Binder design against the DUF2634 domain-containing protein

The target is a DUF2634 domain-containing protein, possibly a single domain of it.

Target sequence: MKAPLIIDGDLVMKNGEIQMVEGDEELAQSVESILKTRQGEFFMDTEFGLNRDNLLGKQADQDGAHDDIVEAIAQEERIATMDNISFADDRSTRSRSISLSMTKADDGETISLEDVAVES

Starting minibinder sequence: NEEEELLREALENAIAEVEGVSDDMAEAFREMLDEYLENGMEENPRHLVFKRKREYRRKHKDEPGFDKKEVENIFFKVGKKFVKAAKKILQ

This is the structural model for those sequences.
């Protein structure tokens, strides 16, 4: 699958051409997009994205956050299993970084994301 | 009706295709489907699957040999197969 390259929410242009990603890089970007979209924020699909109620704030709950991430990634058909999820907190920015290890459905190989920042 | 029969067949196929689904997990999936059908198929089935995963974990977590990771993987796999089929049936 092929999609435009997105860095920090922006399309990347080189010599007037939209840069594209494909293969594992496109899949990783798709998963990151799910994690960075607050569930309900996308009006075309209010189920798309990540429920953040358990990630940050007064009612933060690690088991609940784990469950919410697993449920969110289940939206991506090309991911067969979630192998590992880990968290790192940043109190100064009120954000949490998420690192993932996942198994692809088509070939059983691992795909990883490191330090995906998710804000309240 | 025909949609209900197709959804039940889809769930049983998903259960059969995934290795390691215990009788207790299979029953949990069937109870999930019963709830979905009783409520008119209006809830998001992915939400329902993961709600039932959490309930299953809560109910079984203190049993000898409980494997949290294995349960998560099985619910993930069965749930994705079922939700994909349900979308096609109900579109």
């Amino acid at each position: 699958m092929k999609a435009p390259l997105i860095i920090d929410g922006d399309l990347v242009m080189k010599n007037g051409e939209i840069q594209m990603v494909e293969g594992d890089e496109e899949l990783a970007q798709s998963v990151e997009s799910i994690l960075k979209t607050r569930q309900g924020e996308f009006f075309m699909d209010t189920e798309f994205g990540l429920n953040r109620d358990n990630l940050l704030g007064k009612q933060a709950d690690q088991d609940g956050a784990h469950d919410d991430i697993v449920e969110a990634i289940a939206q991506e058909e090309r991911i067969a299993t979630m192998d590992n999820i880990s968290f790192a907190d940043d109190r100064s920015t009120r954000s949490r970084s998420i690192s993932l290890s996942m198994t692809k459905a088509d070939d059983g190989e691992t795909i990883s994301l490191e330090d995906v920042a998710v804000e309240s | 009706n025909e949609e209900e029969e197709l959804l039940r067949e889809a769930l049983e196929n998903a259960i059969a295709e995934v290795e390691g689904v215990s009788d207790d997990m299979a029953e949990a999936f069937r109870e999930m489907l019963d709830e979905y059908l009783e409520n008119g198929m209006e809830e998001n089935p992915r939400h329902l699957v993961f709600k039932r995963k959490r309930e299953y974990r809560r109910k079984h977590k203190d049993e000898p040999g409980f494997d949290k990771k294995e349960v998560e993987n099985i619910f993930f796999k069965v749930g994705k197969k079922f939700v994909k089929a349900a979308k096609k049936i109900l579109q």

Every structure and outcome here is computed, not measured, with effects judged by comparing predicted interfaces.

The first variant changes binder Phe50 to Met and Arg54 to Phe, both in helix 3. Predicted affinity is far lower, and the binder has no reliable placement. In the starting design, Phe50 rests on target Val70, Glu71 and Ala74, while Arg54 lies against Asp67 and forms a salt bridge with Glu71. Losing either the ring or the charge could be responsible.

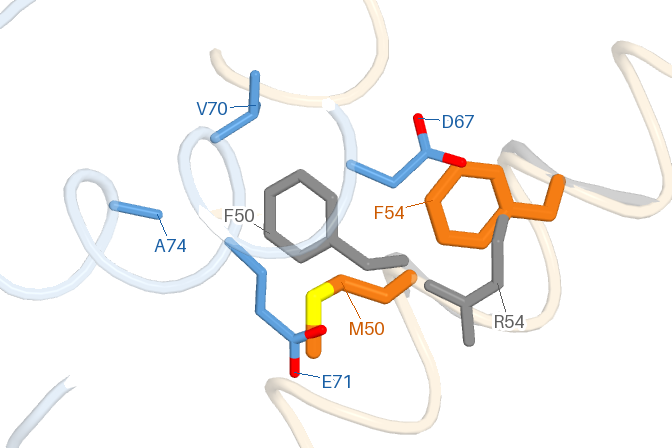
Phe50 to Met and Arg54 to Phe, overlaid on the earlier pose, with old side chains gray, new ones orange, and target Asp67, Val70, Glu71 and Ala74 blue. These views use one predicted model apiece and draw its polar contacts as dashes; the description keeps to bonds found in a majority of the models.

Changing binder Arg46 to Leu, also in helix 3, makes the modelled interaction stronger. Arginine lies against target Glu71 and Gln75; leucine touches Ala74 and Gln75, and binder His47 settles against Glu71. A nonpolar side chain plausibly suits the alanine's methyl group. This variant becomes the incumbent, the design on which further changes are made.

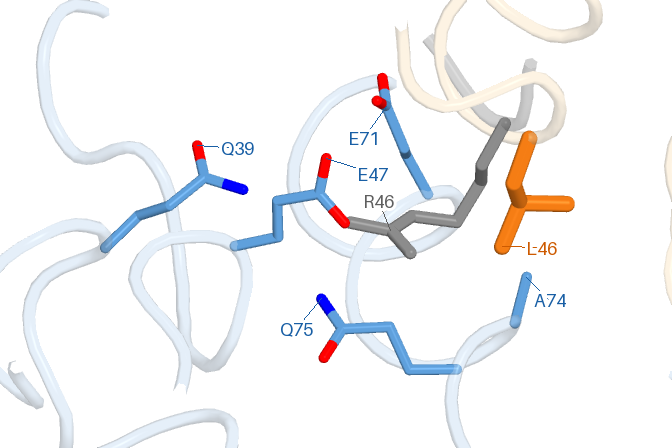
Arg46 to Leu, with target Gln39, Glu47, Glu71, Ala74 and Gln75.

With binder His47 to Phe in helix 3 and Glu72 to Gln in helix 4, predicted affinity drops sharply. In the incumbent, His47 hydrogen-bonds to target Glu71, and Glu72 to target His66. Phenylalanine cannot make the first bond, but the variant's position is uncertain and neither change can be blamed alone.

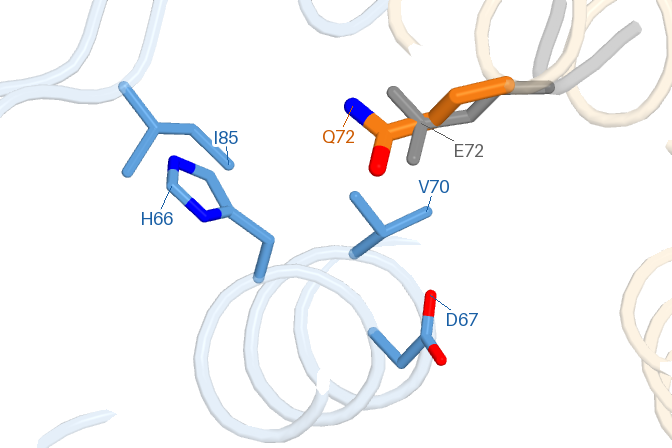
Glu72 to Gln, with target His66, Asp67, Val70 and Ile85.

Next come binder Lys53 to Gly in helix 3 and Lys80 to Asp in helix 4. The modelled interaction gets much weaker, and no dependable complex emerges. Lys53 normally pairs with target Asp67, while Lys80 donates hydrogen bonds to the backbone of target Ala74, Glu76 and Ile79. Glycine removes a charge and may loosen the helix; aspartate cannot donate those bonds and may be repelled by the acidic loop.

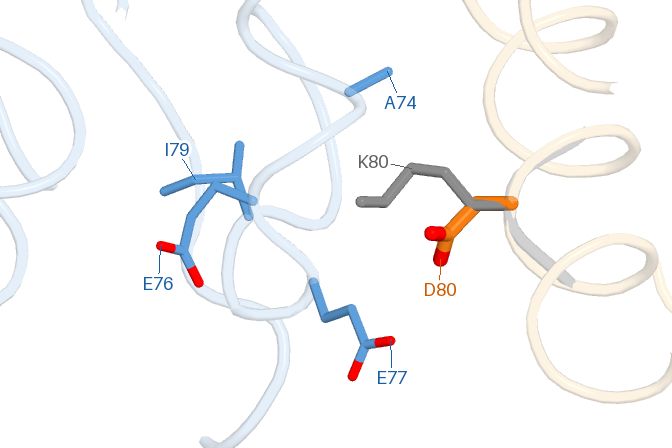
Lys80 to Asp, overlaid on the earlier pose, with target Ala74, Glu76, Glu77 and Ile79.

Binder Phe76 to Asp, in helix 4, gives far lower predicted affinity. The incumbent's ring covers target Val70, Ala74, Ile79, Ala80, Thr81 and Met82, a largely nonpolar patch between a helix and a strand. The variant cannot be placed with confidence, probably because a small, charged group is costly to bury there.

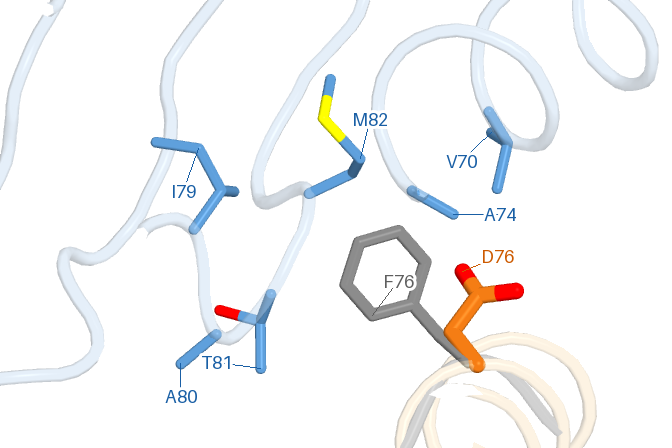
Phe76 to Asp, overlaid on the earlier pose, with target Val70, Ala74 and Ile79 through Met82.

Changing binder Arg57 to Val in helix 3 leaves predicted affinity about the same. The salt bridge to target Asp67 disappears, and valine finds no lasting partner. Binder Lys68, however, switches from target Asp63 to Asp67, which may compensate. The incumbent keeps Arg57.

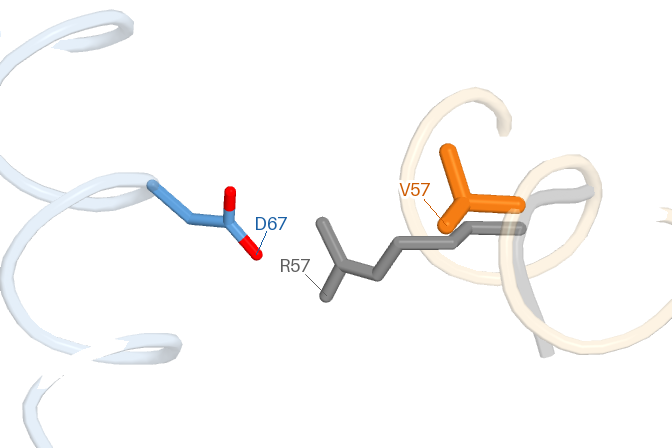
Arg57 to Val, with target Asp67.

After binder Lys80 to Gln, the modelled interaction gets stronger. Glutamine keeps the hydrogen bonds to the backbone of target Ala74, Glu76 and Ile79, so these need a donor but apparently no positive charge. Binder Phe76 now also reaches target Ile73, and binder Lys84 leans on target Glu77, suggesting that helix 4 sits more snugly. The new incumbent carries Leu46 and Gln80.

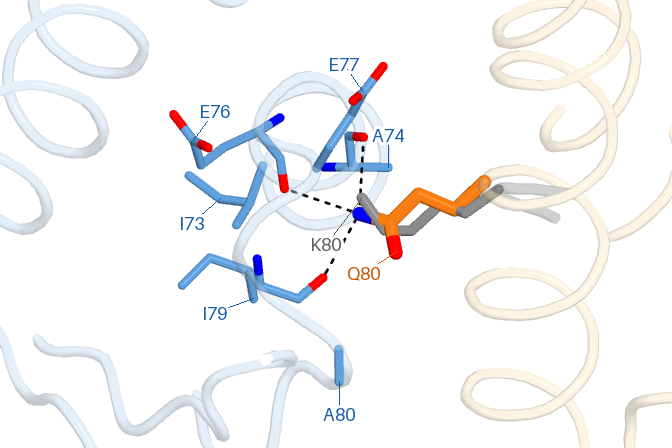
Lys80 to Gln, with target Ile73, Ala74, Glu76, Glu77, Ile79 and Ala80.

Pairing binder His47 to Ser with Gln80 to Phe makes predicted affinity much lower. No trustworthy arrangement is found, so only the old contacts offer clues. Serine may be too short to reach target Glu71, and phenylalanine puts bulk where glutamine donates hydrogen bonds to the target backbone. Either could account for the loss.

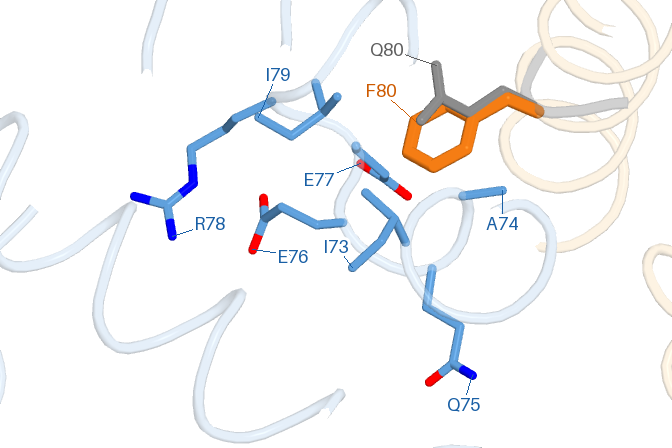
Gln80 to Phe, overlaid on the earlier pose, with target Ile73 through Ile79.

The next variant returns binder Leu46 to Arg and changes Lys59 to Glu, both in helix 3. Predicted affinity is higher. Arg46 gives up leucine's contact with target Ala74 but lies along Glu71 and Gln75 and hydrogen-bonds to the backbone of target Glu47 and Glu71. Binder Lys84 gains a salt bridge with target Glu77, while position 59 has no stable contact before or after.

Leucine beat arginine earlier, when arginine lacked these backbone bonds, so the preference may depend on the surrounding sequence, or Glu59 may help indirectly. Both changes join Gln80 in the incumbent.

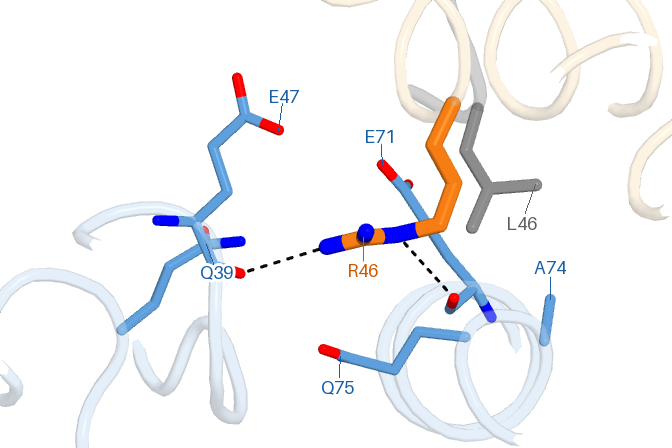
Leu46 to Arg, with target Gln39, Glu47, Glu71, Ala74 and Gln75.

Binder Asn44 to Asp, in the loop before helix 3, and Lys84 to His, in helix 4, leave the modelled interaction essentially unchanged. Asp44 still touches target Glu47, but a hydrogen bond gives way to neighbouring negative charges. His84 stays against target Glu77, with a hydrogen bond replacing the salt bridge. The contacts do not explain why this costs so little, and neither change is kept.

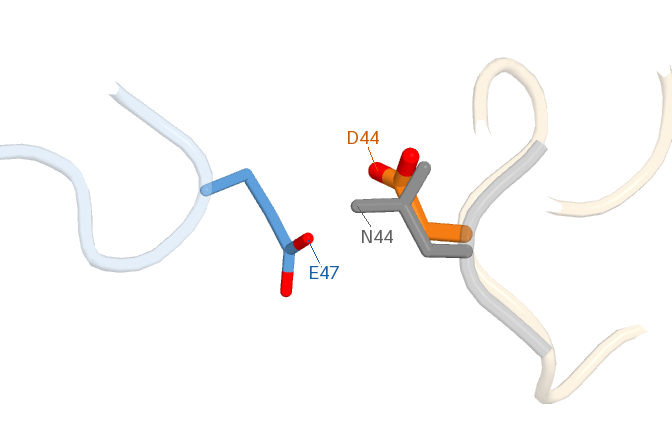
Asn44 to Asp, with target Glu47.

With binder Phe76 to Thr, the modelled interaction gets far weaker, and the binder's position becomes uncertain. Threonine is uncharged, so the earlier loss with aspartate probably reflects more than charge. Both are too small to cover the patch that phenylalanine spans, from target Val70 and Ile73 across to Met82.

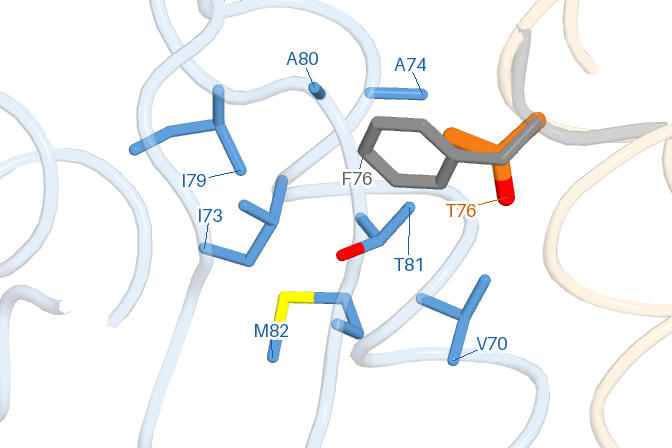
Phe76 to Thr, overlaid on the earlier pose, with target Val70, Ile73, Ala74 and Ile79 through Met82.

Changing binder Lys69 to Glu and Gln80 to His, both in helix 4, lowers predicted affinity greatly. Lys69 hydrogen-bonds to the backbone of target Met82 and touches Asp83, whereas glutamate holds neither, perhaps repelled by the aspartate. His80 bonds to the backbone of target Glu77 in place of Ala74, Glu76 and Ile79. Binder Arg46 and Glu72 also lose hydrogen bonds, though Lys87 gains a salt bridge with target Glu77. The effects of the two changes cannot be separated.

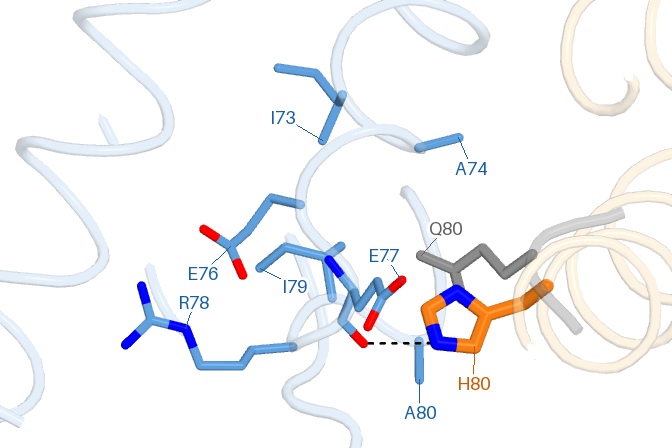
Gln80 to His, with target Ile73, Ala74 and Glu76 through Ala80.

Binder Arg57 to Leu makes the modelled interaction much weaker, leaving no convincing fit to the target. Leucine cannot form the salt bridge with target Asp67, but neither can valine, which was tolerated in an earlier incumbent. The lost bridge alone therefore does not explain this result; side-chain shape or the intervening changes may matter.

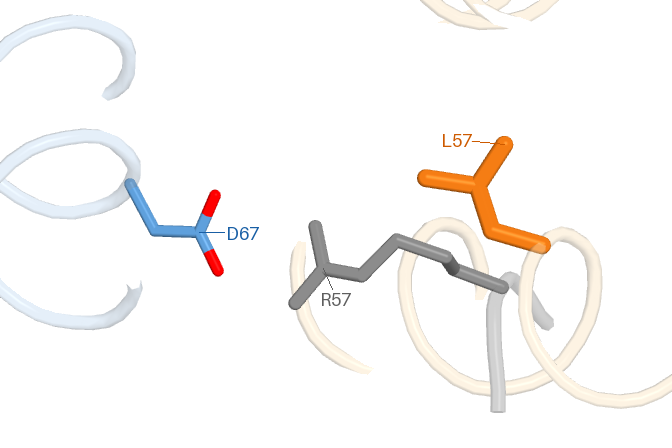
Arg57 to Leu, with target Asp67.

For binder Glu72 to Met together with Lys84 to Arg, predicted affinity is far lower. Methionine removes a negative charge near target Asp67 and touches Val70 and Met82, but gives up the hydrogen bond to His66. Arg84 only grazes target Glu77, where lysine forms a salt bridge, and binder Arg46 loses its bond to the target Glu71 backbone. Together, the polar losses seem to outweigh the new nonpolar contact.

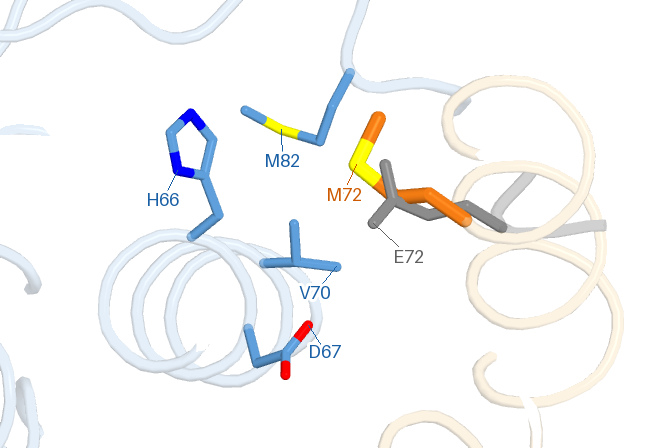
Glu72 to Met, with target His66, Asp67, Val70 and Met82.

Changing binder His47 to Tyr weakens the modelled interaction severely, and the binder cannot be reliably positioned. Tyrosine can donate a hydrogen bond, as histidine does to target Glu71, but its donor sits farther out on a larger ring. Size and geometry probably matter here, which would also fit the losses in variants containing phenylalanine or serine.

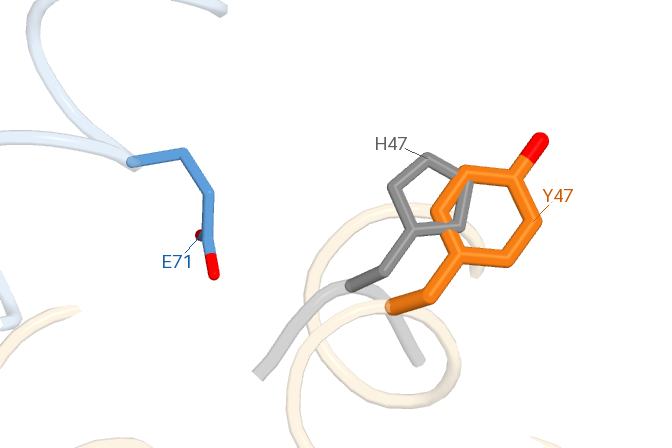
His47 to Tyr, with target Glu71.

Binder Phe76 to Met gives lower predicted affinity. Methionine retains contact with target Val70, Thr81 and Met82 but not Ile73, Ala74, Ile79 or Ala80. Binder Gln80 also trades its backbone bonds with target Ala74 and Glu76 for one with Glu77. The loss is milder than with aspartate or threonine, suggesting that a flexible nonpolar chain partly replaces the broad ring.

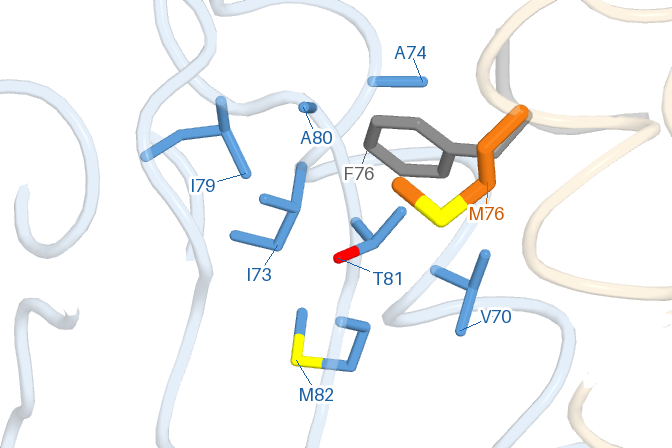
Phe76 to Met, with target Val70, Ile73, Ala74 and Ile79 through Met82.

The best design overall differs from the start by Lys59 to Glu and Lys80 to Gln, with Arg46 restored. Its predicted affinity is far higher than the starting design's, and its interface is modelled with confidence.

Final sequence: NEEEELLREALENAIAEVEGVSDDMAEAFREMLDEYLENGMEENPRHLVFKRKREYRREHKDEPGFDKKEVENIFFKVGQKFVKAAKKILQ

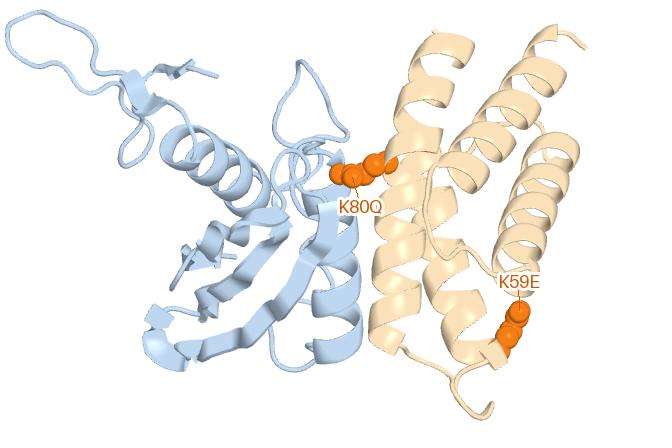
The final complex, with the target pale blue, the binder pale orange, and the changed side chains Glu59 and Gln80 as orange spheres.

The predictions favor a binder with a nonpolar centre surrounded by well-fitted polar side chains. On helix 4, that means phenylalanine at position 76, covering the patch between the target's helix and strand, and a slim donor at position 80 for the backbone of target Ala74, Glu76 and Ile79, with glutamine preferred to lysine. On helix 3, they favor histidine at position 47, facing target Glu71, and arginine is the safest choice at position 57, facing Asp67. Position 46 accepts leucine or arginine, and Glu59 has no separately established benefit.

Binder Phe50, Lys53, Arg54, Lys69 and Glu72 are worth keeping, though the evidence comes only from paired changes. They supply a ring against the target helix, positive charges beside its acidic surface, and a hydrogen-bond partner for target His66. Positions 44 and 84 appear to allow some polar substitution. The predictions argue against small or polar residues at position 76 and tyrosine at 47, and, less certainly, against acidic or aromatic residues at 80.